Refining a nanobody against selenoprotein YdfZ

The starting design is a 124-residue nanobody: EVQLVESGGRLVRTGGSLRLSCAASGFTSSIELIGWFRQAPGKEREVVAAIIGFNDNTWHADFVKGRFTISRDNAKNTVYLQMNSLKPEDTAVYYCAAFDASLPGIRPWEFQYWGQGTQVTVSS

Its target is selenoprotein YdfZ from Enterobacterales: MEVNMIKVYDRNRNQIIPGKRVMVAQTGEIDVAKAIHAEGLAPVQAEREPVVELQHTGERYVPFDLVRLG

Predicted complex (target, then binder):
């Protein structure tokens, strides 16, 4: 059985990877992508829902609302 | 040590264009962002545009609406902000800044290295 991981992308089309630093595009807040909560979602749905959990705040963001930093 | 020196700020008319320069030196591989901020009198600093160090992608704040473009010339160690279609509300001191990922945690948009700023004034 192949495990398929849903990939999500920031507003610059960079893949958001757990453990990497991100910036919230509207506020400039810098945090770390902790987890991507896309279980059971189609790729289109995962891009439209707040699936990316940030480490410091615990808040979830739609992938397009983030900018990958590192 | 990272050093940043801005230049190019001046008085321009509404609708005009201006290019700001930031001479950068002392960069290391840990510099994750370099960008432009601005601060108008009586207002908080706000980020305008940035270059992301790991892939040279750029980011621009929504309020510049494609009017401003950040770019970099690695041969000259210089970062630019091209500002077109200037409006009076763009009047501010513009700062070049850099974020070093090797330094301790940071509040949102609290970069560690800052230039001294260059004044841009847009008249009607």
């Amino acid at each position: 059985m192949e495990v398929n991981m849903i990939k999500v992308y920031d507003r610059n089309r960079n893949q958001i990877i757990p453990g990497k630093r991100v910036m919230v595009a509207q506020t400039g807040e810098i945090d770390v992508a902790k987890a991507i909560h896309a279980e059971g979602l189609a790729p289109v749905q995962a891009e439209r829902e707040p699936v990316v959990e940030l480490q410091h705040t615990g808040e979830r963001y739609v992938p397009f609302d983030l900018v990958r930093l590192g | 040590e990272v050093q940043l020196v801005e230049s190019g700020g001046r008085l321009v008319r509404t609708g005009g264009s201006l290019r700001l320069s930031c001479a950068a030196s002392g960069f290391t591989s840990s510099i994750e962002l370099i960008g432009w901020f601005r601060q108008a009198p009586g207002k908080e600093r706000e980020v305008v545009a940035a270059i992301i160090g790991f892939n040279d992608n750029t980011w621009h704040a929504d309020f510049v609406k494609g009017r401003f473009t950040i770019s970099r010339d690695n041969a000259k160690n210089t970062v630019y902000l091209q500002m077109n279609s200037l409006k009076p509300e763009d009047t501010a001191v513009y700062y070049c800044a850099a974020f070093d990922a090797s330094l301790p945690g940071i509040r949102p948009w609290e970069f560690q290295y800052w230039g001294q700023g260059t004044q841009v004034t847009v008249s009607s």

All structures and binding outcomes here are computed predictions, and none comes from an assay. Residues are numbered sequentially along each chain, not by an antibody scheme.

All three CDR loops meet the target. CDR1 sits against target Arg21 and Leu69. CDR2 covers the target's C-terminal stretch, Val67 to Gly70, and reaches its Asn14 and Met23. CDR3 lies across target Arg21, Met23 and Thr27 to Ile30. Each step mutates the binder's best version so far, called the baseline.

1. Leu33 rests on target Leu69, and Ala101 grazes target Arg21. After Leu33 to Lys and Ala101 to Leu, does predicted binding go down? Yes, it does, and the baseline stays. No reliable pose emerges. A charge beside a hydrophobic leucine may be costly, but either mutation could be responsible.

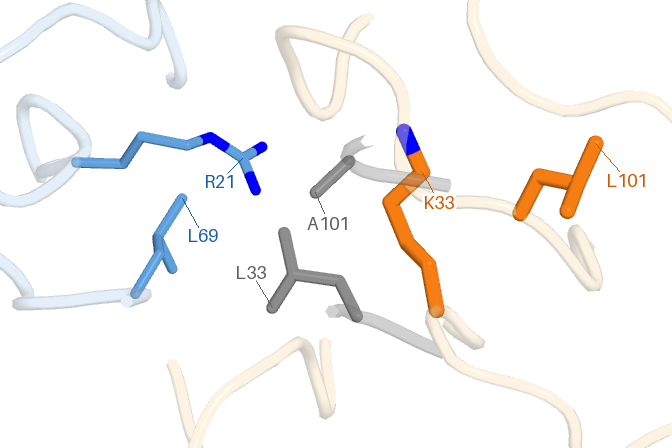
Leu33 to Lys and Ala101 to Leu, with old side chains in gray, new ones in orange, and target Arg21 and Leu69 in blue. Here and below, any dashes link polar atoms that lie close in one sampled model; the text goes by what most predictions agree on, which may be fewer bonds.

2. Glu32 forms a salt bridge with target Arg21 and touches Leu69, while Ile52 lies on target Val67 and Leu69. Imagine Glu32 to Met with Ile52 to Arg: how would affinity compare? It is predicted to be lower, so neither is kept. The variant cannot be placed confidently. Removing a charge pair and adding charge to a hydrophobic patch could both hurt.

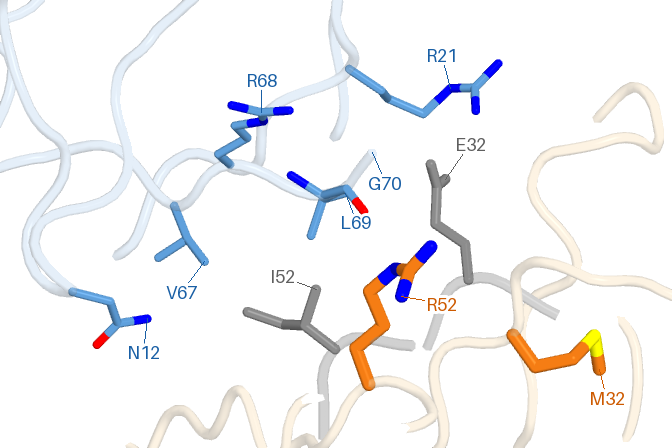
Glu32 to Met and Ile52 to Arg, superposed near target Arg21, Val67 and Leu69.

3. Is Glu32 to Gly alone, removing the side chain that meets target Arg21 and Leu69, likely to gain or lose affinity? A loss is predicted, and the mutation is dropped. With no dependable pose, the missing salt bridge is a plausible cause, though glycine may also loosen the loop.

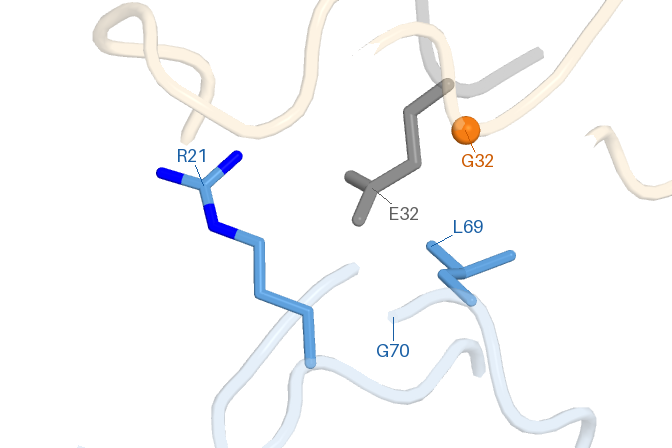
Glu32 to Gly, with target Arg21, Leu69 and Gly70.

4. Phe54 covers target Arg68, Leu69 and Gly70. Is Phe54 to Glu likely to make the binder stickier? No, it is predicted to be less sticky and is set aside. Its placement is uncertain, but this site seems to prefer a broad ring to an acid, despite the nearby arginine.

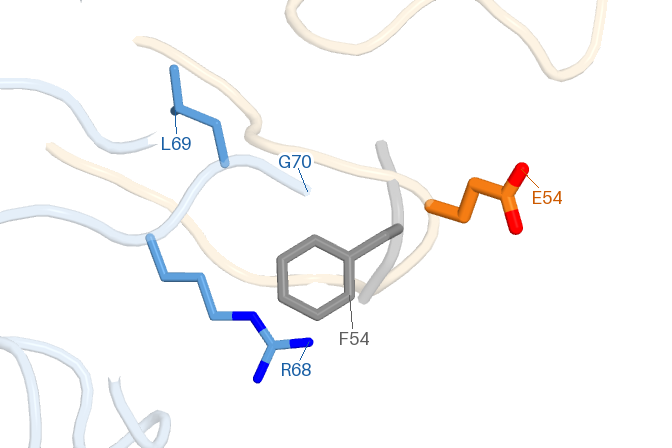
Phe54 to Glu, superposed near target Arg68, Leu69 and Gly70.

5. Asn57 brushes target Asn12 and Asn14. Trp109 contacts target Met23 and Gly28 and hydrogen-bonds to the Thr27 backbone. After Asn57 to Gln and Trp109 to Tyr, does predicted binding go down? No, it goes up, and both enter the baseline. Gln57, perhaps through its longer reach, lies against target Asn12 and hydrogen-bonds to that residue's backbone and to Asn14. Tyr109 meets target Arg21 and Ile30, making a backbone-to-backbone hydrogen bond with the latter, and binder Val47 reaches target Gly28. Neither mutation can be credited alone.

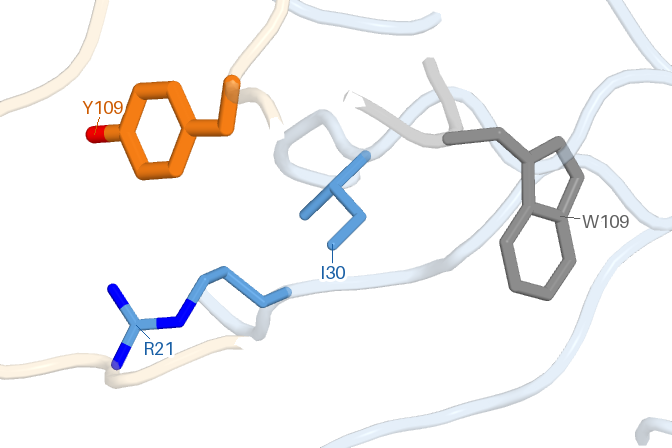
Trp109 to Tyr, superposed near target Arg21 and Ile30.

6. Phe54 covers the target's last three residues, and Phe99 presses on target Arg21 and Ile30. With Phe54 to Met and Phe99 to Met, how would affinity compare? It is predicted to be far lower, so both rings stay. No convincing pose is found. Flexible methionine probably replaces a flat ring poorly at one or both sites.

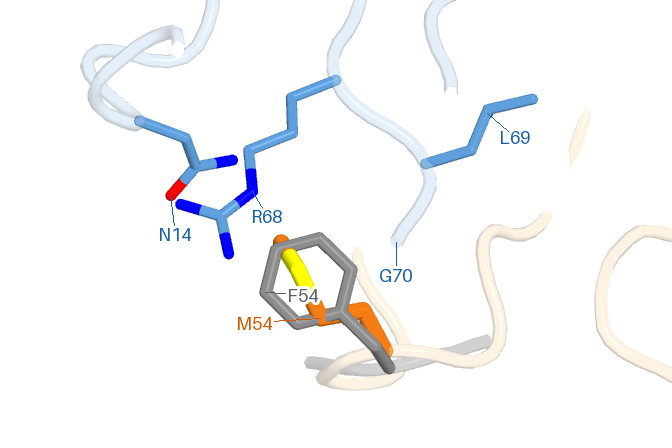
Phe54 to Met, with target Asn14, Arg68, Leu69 and Gly70.

7. Thr58 hydrogen-bonds through its backbone to target Asn12. Would Thr58 to Ser gain or lose affinity? Probably neither: predicted affinity holds, and the baseline stays. The bond survives, presumably because it needs no side-chain methyl, although binder Tyr109 leaves target Arg21.

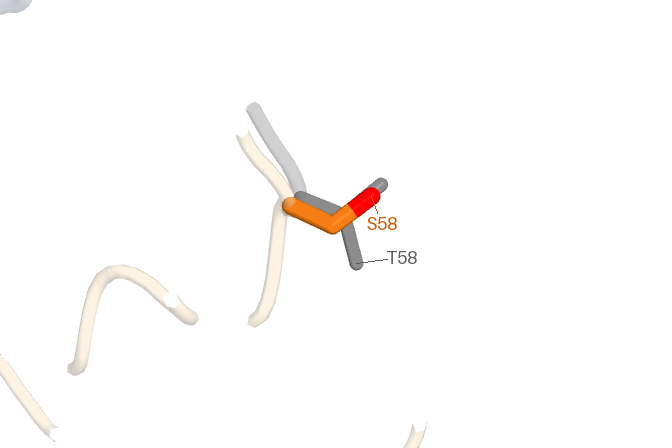
Thr58 to Ser, with no target residue close enough to draw.

8. Leu33 contacts target Leu69, and Arg107 leans on target His56. Would Leu33 to Gln with Arg107 to Tyr make the binder stickier? No, it is predicted to be far less sticky, and both are discarded. The pose is unresolved. A polar residue at binder position 33 is again suspect, but the tyrosine may contribute.

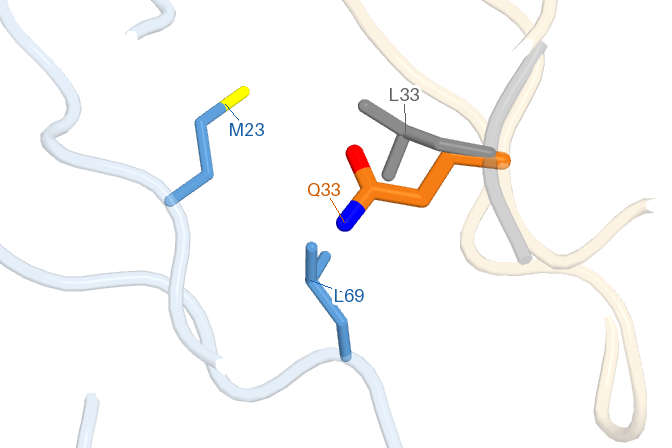
Leu33 to Gln, superposed near target Met23 and Leu69.

9. After Arg107 to Lys, which shortens the side chain lying on target His56, does predicted binding go down? No, it stays about level, and arginine is retained. Lysine only skims that histidine, while binder Val47 and Tyr109 lose target Gly28 and Arg21, respectively. These contacts appear to matter little.

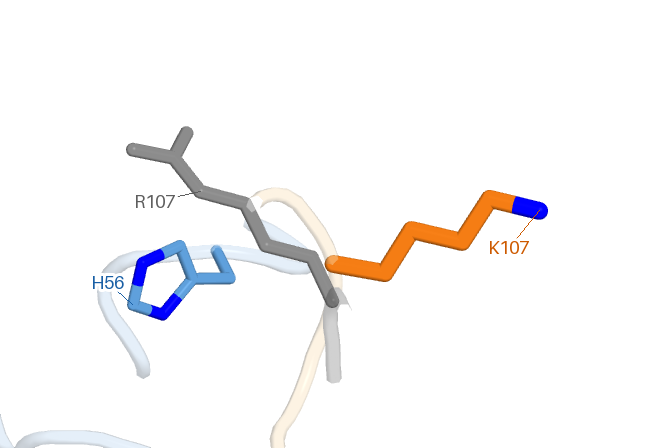
Arg107 to Lys, with target His56.

10. Thr58 bonds to target Asn12, and Trp59 spans target Met23, Ala25 and Val67. Imagine Thr58 to Ser with Trp59 to Glu: how would affinity compare? It is predicted to be comparable, so the baseline stands. Ser58 loses its bond, Gln57 its packing on target Asn12, and Val47 its contact with target Gly28. Glu59 still touches target Val67, adding a salt bridge to Arg11 and a hydrogen bond to Asn12, which may offset the losses.

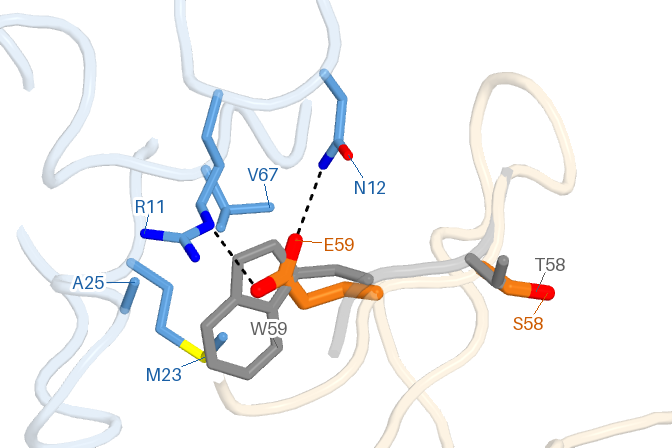
Thr58 to Ser and Trp59 to Glu, with target Arg11, Asn12, Met23, Ala25 and Val67.

11. Pro104 has no lasting contact with the target. Is Pro104 to Val likely to gain or lose affinity? A gain is predicted, and it joins the baseline. Val104 only grazes target Arg21, which hardly explains the result. Binder Phe111 gains target Gly28, while binder Val47, Ile52 and Trp59 lose target Gly28, Leu69 and Met23, respectively. Removing proline may let CDR3 settle differently.

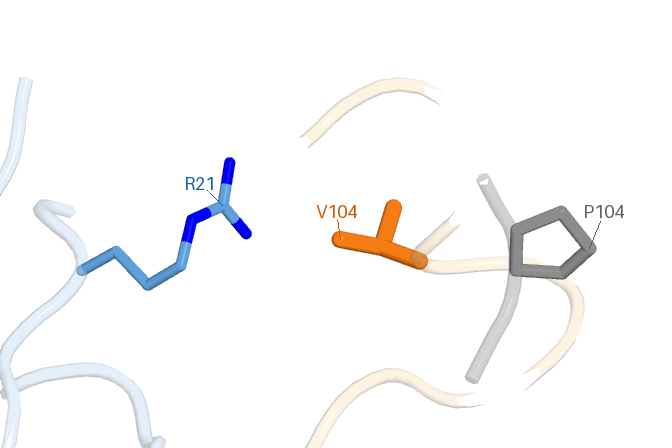
Pro104 to Val, with target Arg21.

12. Gln57 hydrogen-bonds to target Asn12 and Asn14, and Thr58 to target Asn12. Would Gln57 to Tyr with Thr58 to Glu make the binder stickier? No, it is predicted to be less sticky, so neither is kept. Tyr57 merely rests on target Asn12, and Glu58 makes no stable contact. The lost hydrogen bonds are a likely cause, though the packing shifts elsewhere from step 11 also reverse.

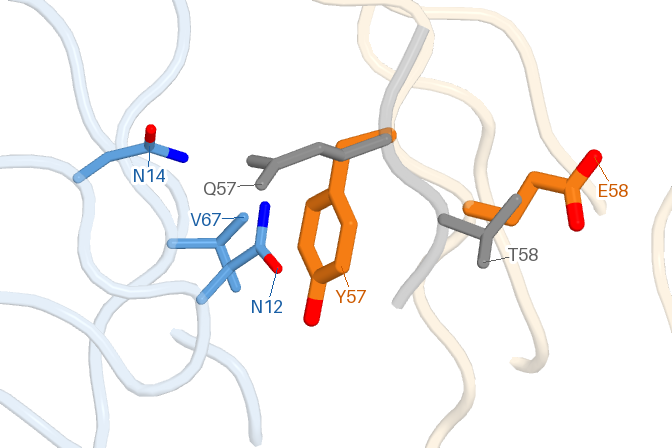
Gln57 to Tyr and Thr58 to Glu, with target Asn12, Asn14 and Val67.

13. Tyr109 now touches target His56 and keeps its backbone bond with target Ile30. After Tyr109 to Ile, does predicted binding fall? Yes, and tyrosine stays. Ile109 contacts target Ile30 without that bond. Binder Phe37 and Phe111 lose target Gly28, though Trp59 regains target Met23. Branching near the backbone may disturb the pairing of the two chains.

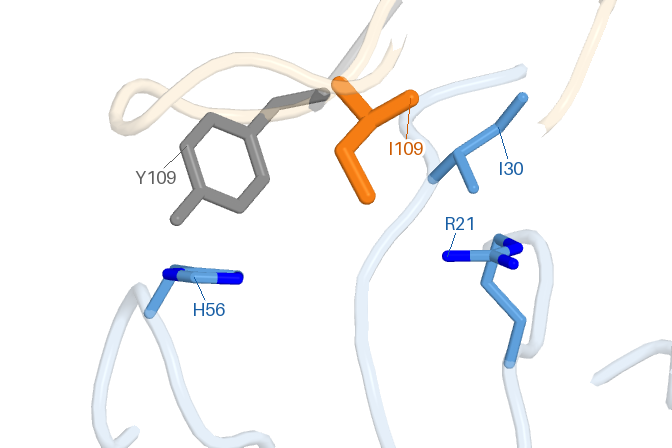
Tyr109 to Ile, with target Arg21, Ile30 and His56.

14. Glu110 scarcely reaches target Ile30. If the only mutation were Glu110 to Phe, how would affinity compare? It is predicted to be roughly unchanged, and the baseline stays. The ring settles on target Gly28 and Glu29, but a glycine and an acid probably offer little hydrophobic reward.

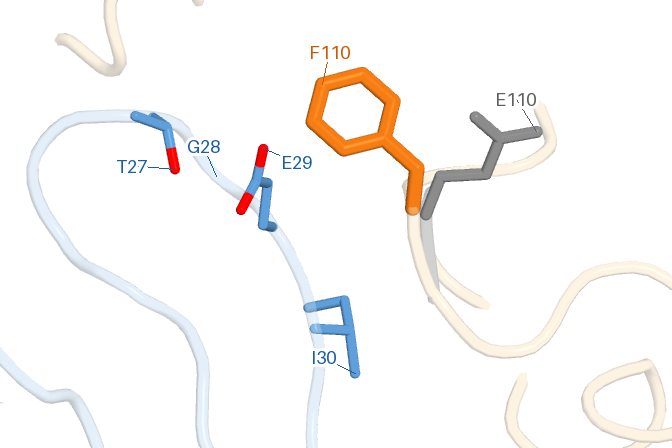
Glu110 to Phe, with target Thr27, Gly28, Glu29 and Ile30.

15. Leu33 now touches target Met23 and Leu69. Would Leu33 to Val gain or lose affinity? It is predicted to gain, and valine enters the baseline. Val33 keeps only target Leu69, which binder Ile52 also regains. Framework Val47 meets target Ala25 and forms a backbone-to-backbone hydrogen bond with target Gln26. A smaller, still hydrophobic side chain may let the surfaces fit more closely.

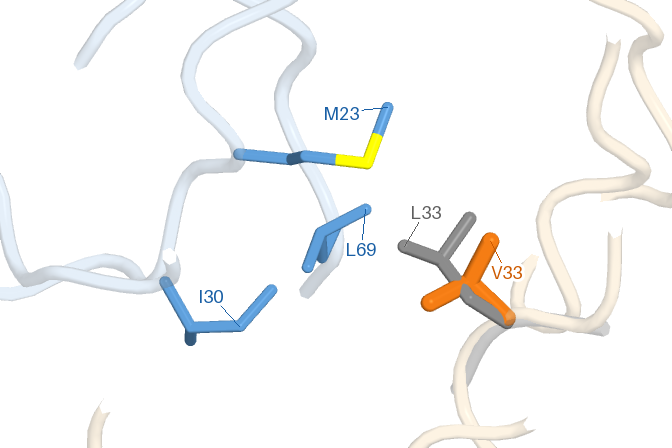
Leu33 to Val, with target Met23, Ile30 and Leu69.

16. Phe111 nestles against target Met23, Gly28 and Ile30. Is Phe111 to Thr likely to make the binder stickier? No, it is predicted to be far less sticky and is dropped. Thr111 holds no steady contact, and binder Tyr109 loses its backbone bond with target Ile30. The ring probably anchors this part of CDR3.

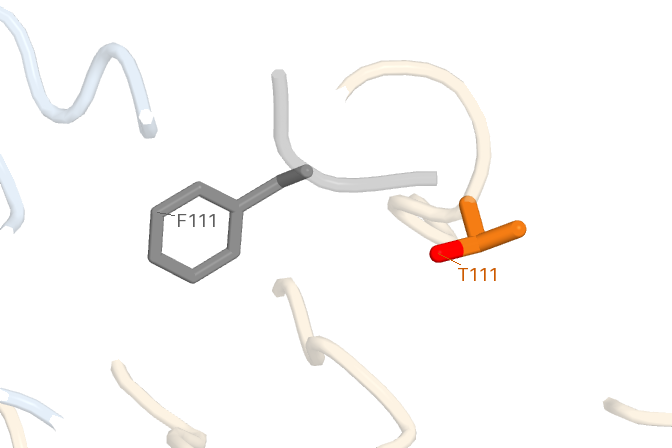
Phe111 to Thr, superposed, with no target residue close enough to draw.

17. At that same patch of target Met23, Gly28 and Ile30, would Phe111 to Ile gain or lose affinity? A loss is predicted, milder than with threonine, and phenylalanine stays. Ile111 retains only target Ile30. Binder Val47 and Val104 gain target Met23 and Arg21, respectively, but Val33 and Ile52 lose target Leu69, and Trp59 loses target Arg11. A smaller hydrophobic group seems to replace the ring only partly.

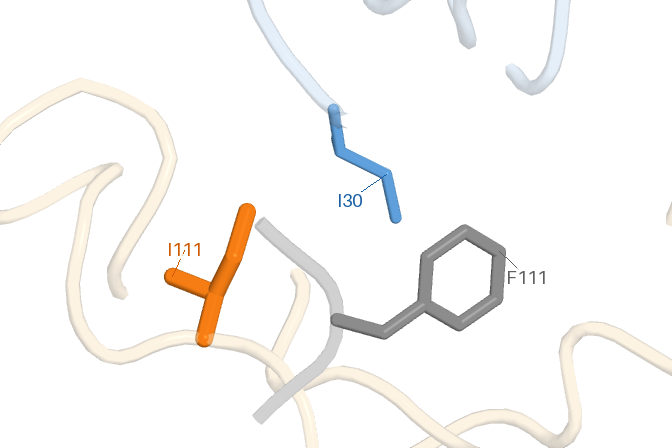
Phe111 to Ile, superposed near target Ile30.

The best design carries Leu33 to Val, Asn57 to Gln, Pro104 to Val and Trp109 to Tyr. It is predicted to bind far better than the start, with moderate confidence in its modelled interface.

Its sequence is: EVQLVESGGRLVRTGGSLRLSCAASGFTSSIEVIGWFRQAPGKEREVVAAIIGFNDQTWHADFVKGRFTISRDNAKNTVYLQMNSLKPEDTAVYYCAAFDASLVGIRPYEFQYWGQGTQVTVSS

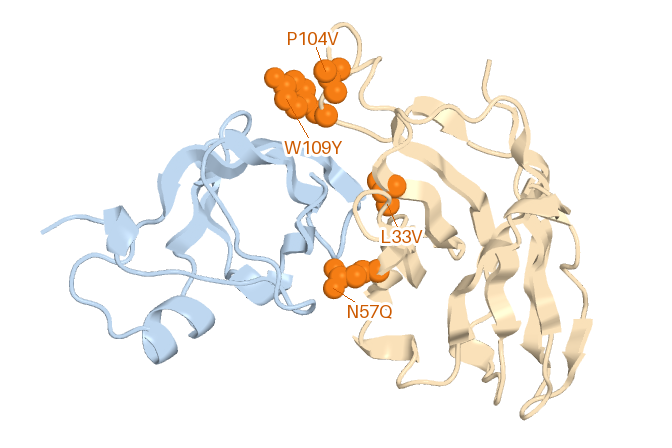
The final complex, with the target pale blue, the binder pale orange and side chains that differ from the start as orange spheres.

The predictions favor a binder that covers the target's hydrophobic Met23, Ile30, Val67 and Leu69. That calls for aromatic rings at binder positions 111 and 54, a compact hydrophobic residue at 33 and, judging only from paired mutations, Phe99 and Ile52. Around this core, they favor Glu32 opposite target Arg21, Gln57 bonding to target Asn12 and Asn14, and Tyr109 pairing backbones with target Ile30. Valine is preferred to proline at binder position 104. The framework also takes part, with Phe37 and Val47 along target Ala25 to Gly28, and His60 and Asp62 at target Arg11.

Binder positions 58, 59, 107 and 110 tolerate some substitutions without predicted gain. The predictions argue against shrinking Phe111, replacing the rings at 54 or 109 with nonaromatic side chains, or removing the acid at 32, and, less certainly, against polar residues at 33 or giving up the hydrogen bonds at 57 and 58.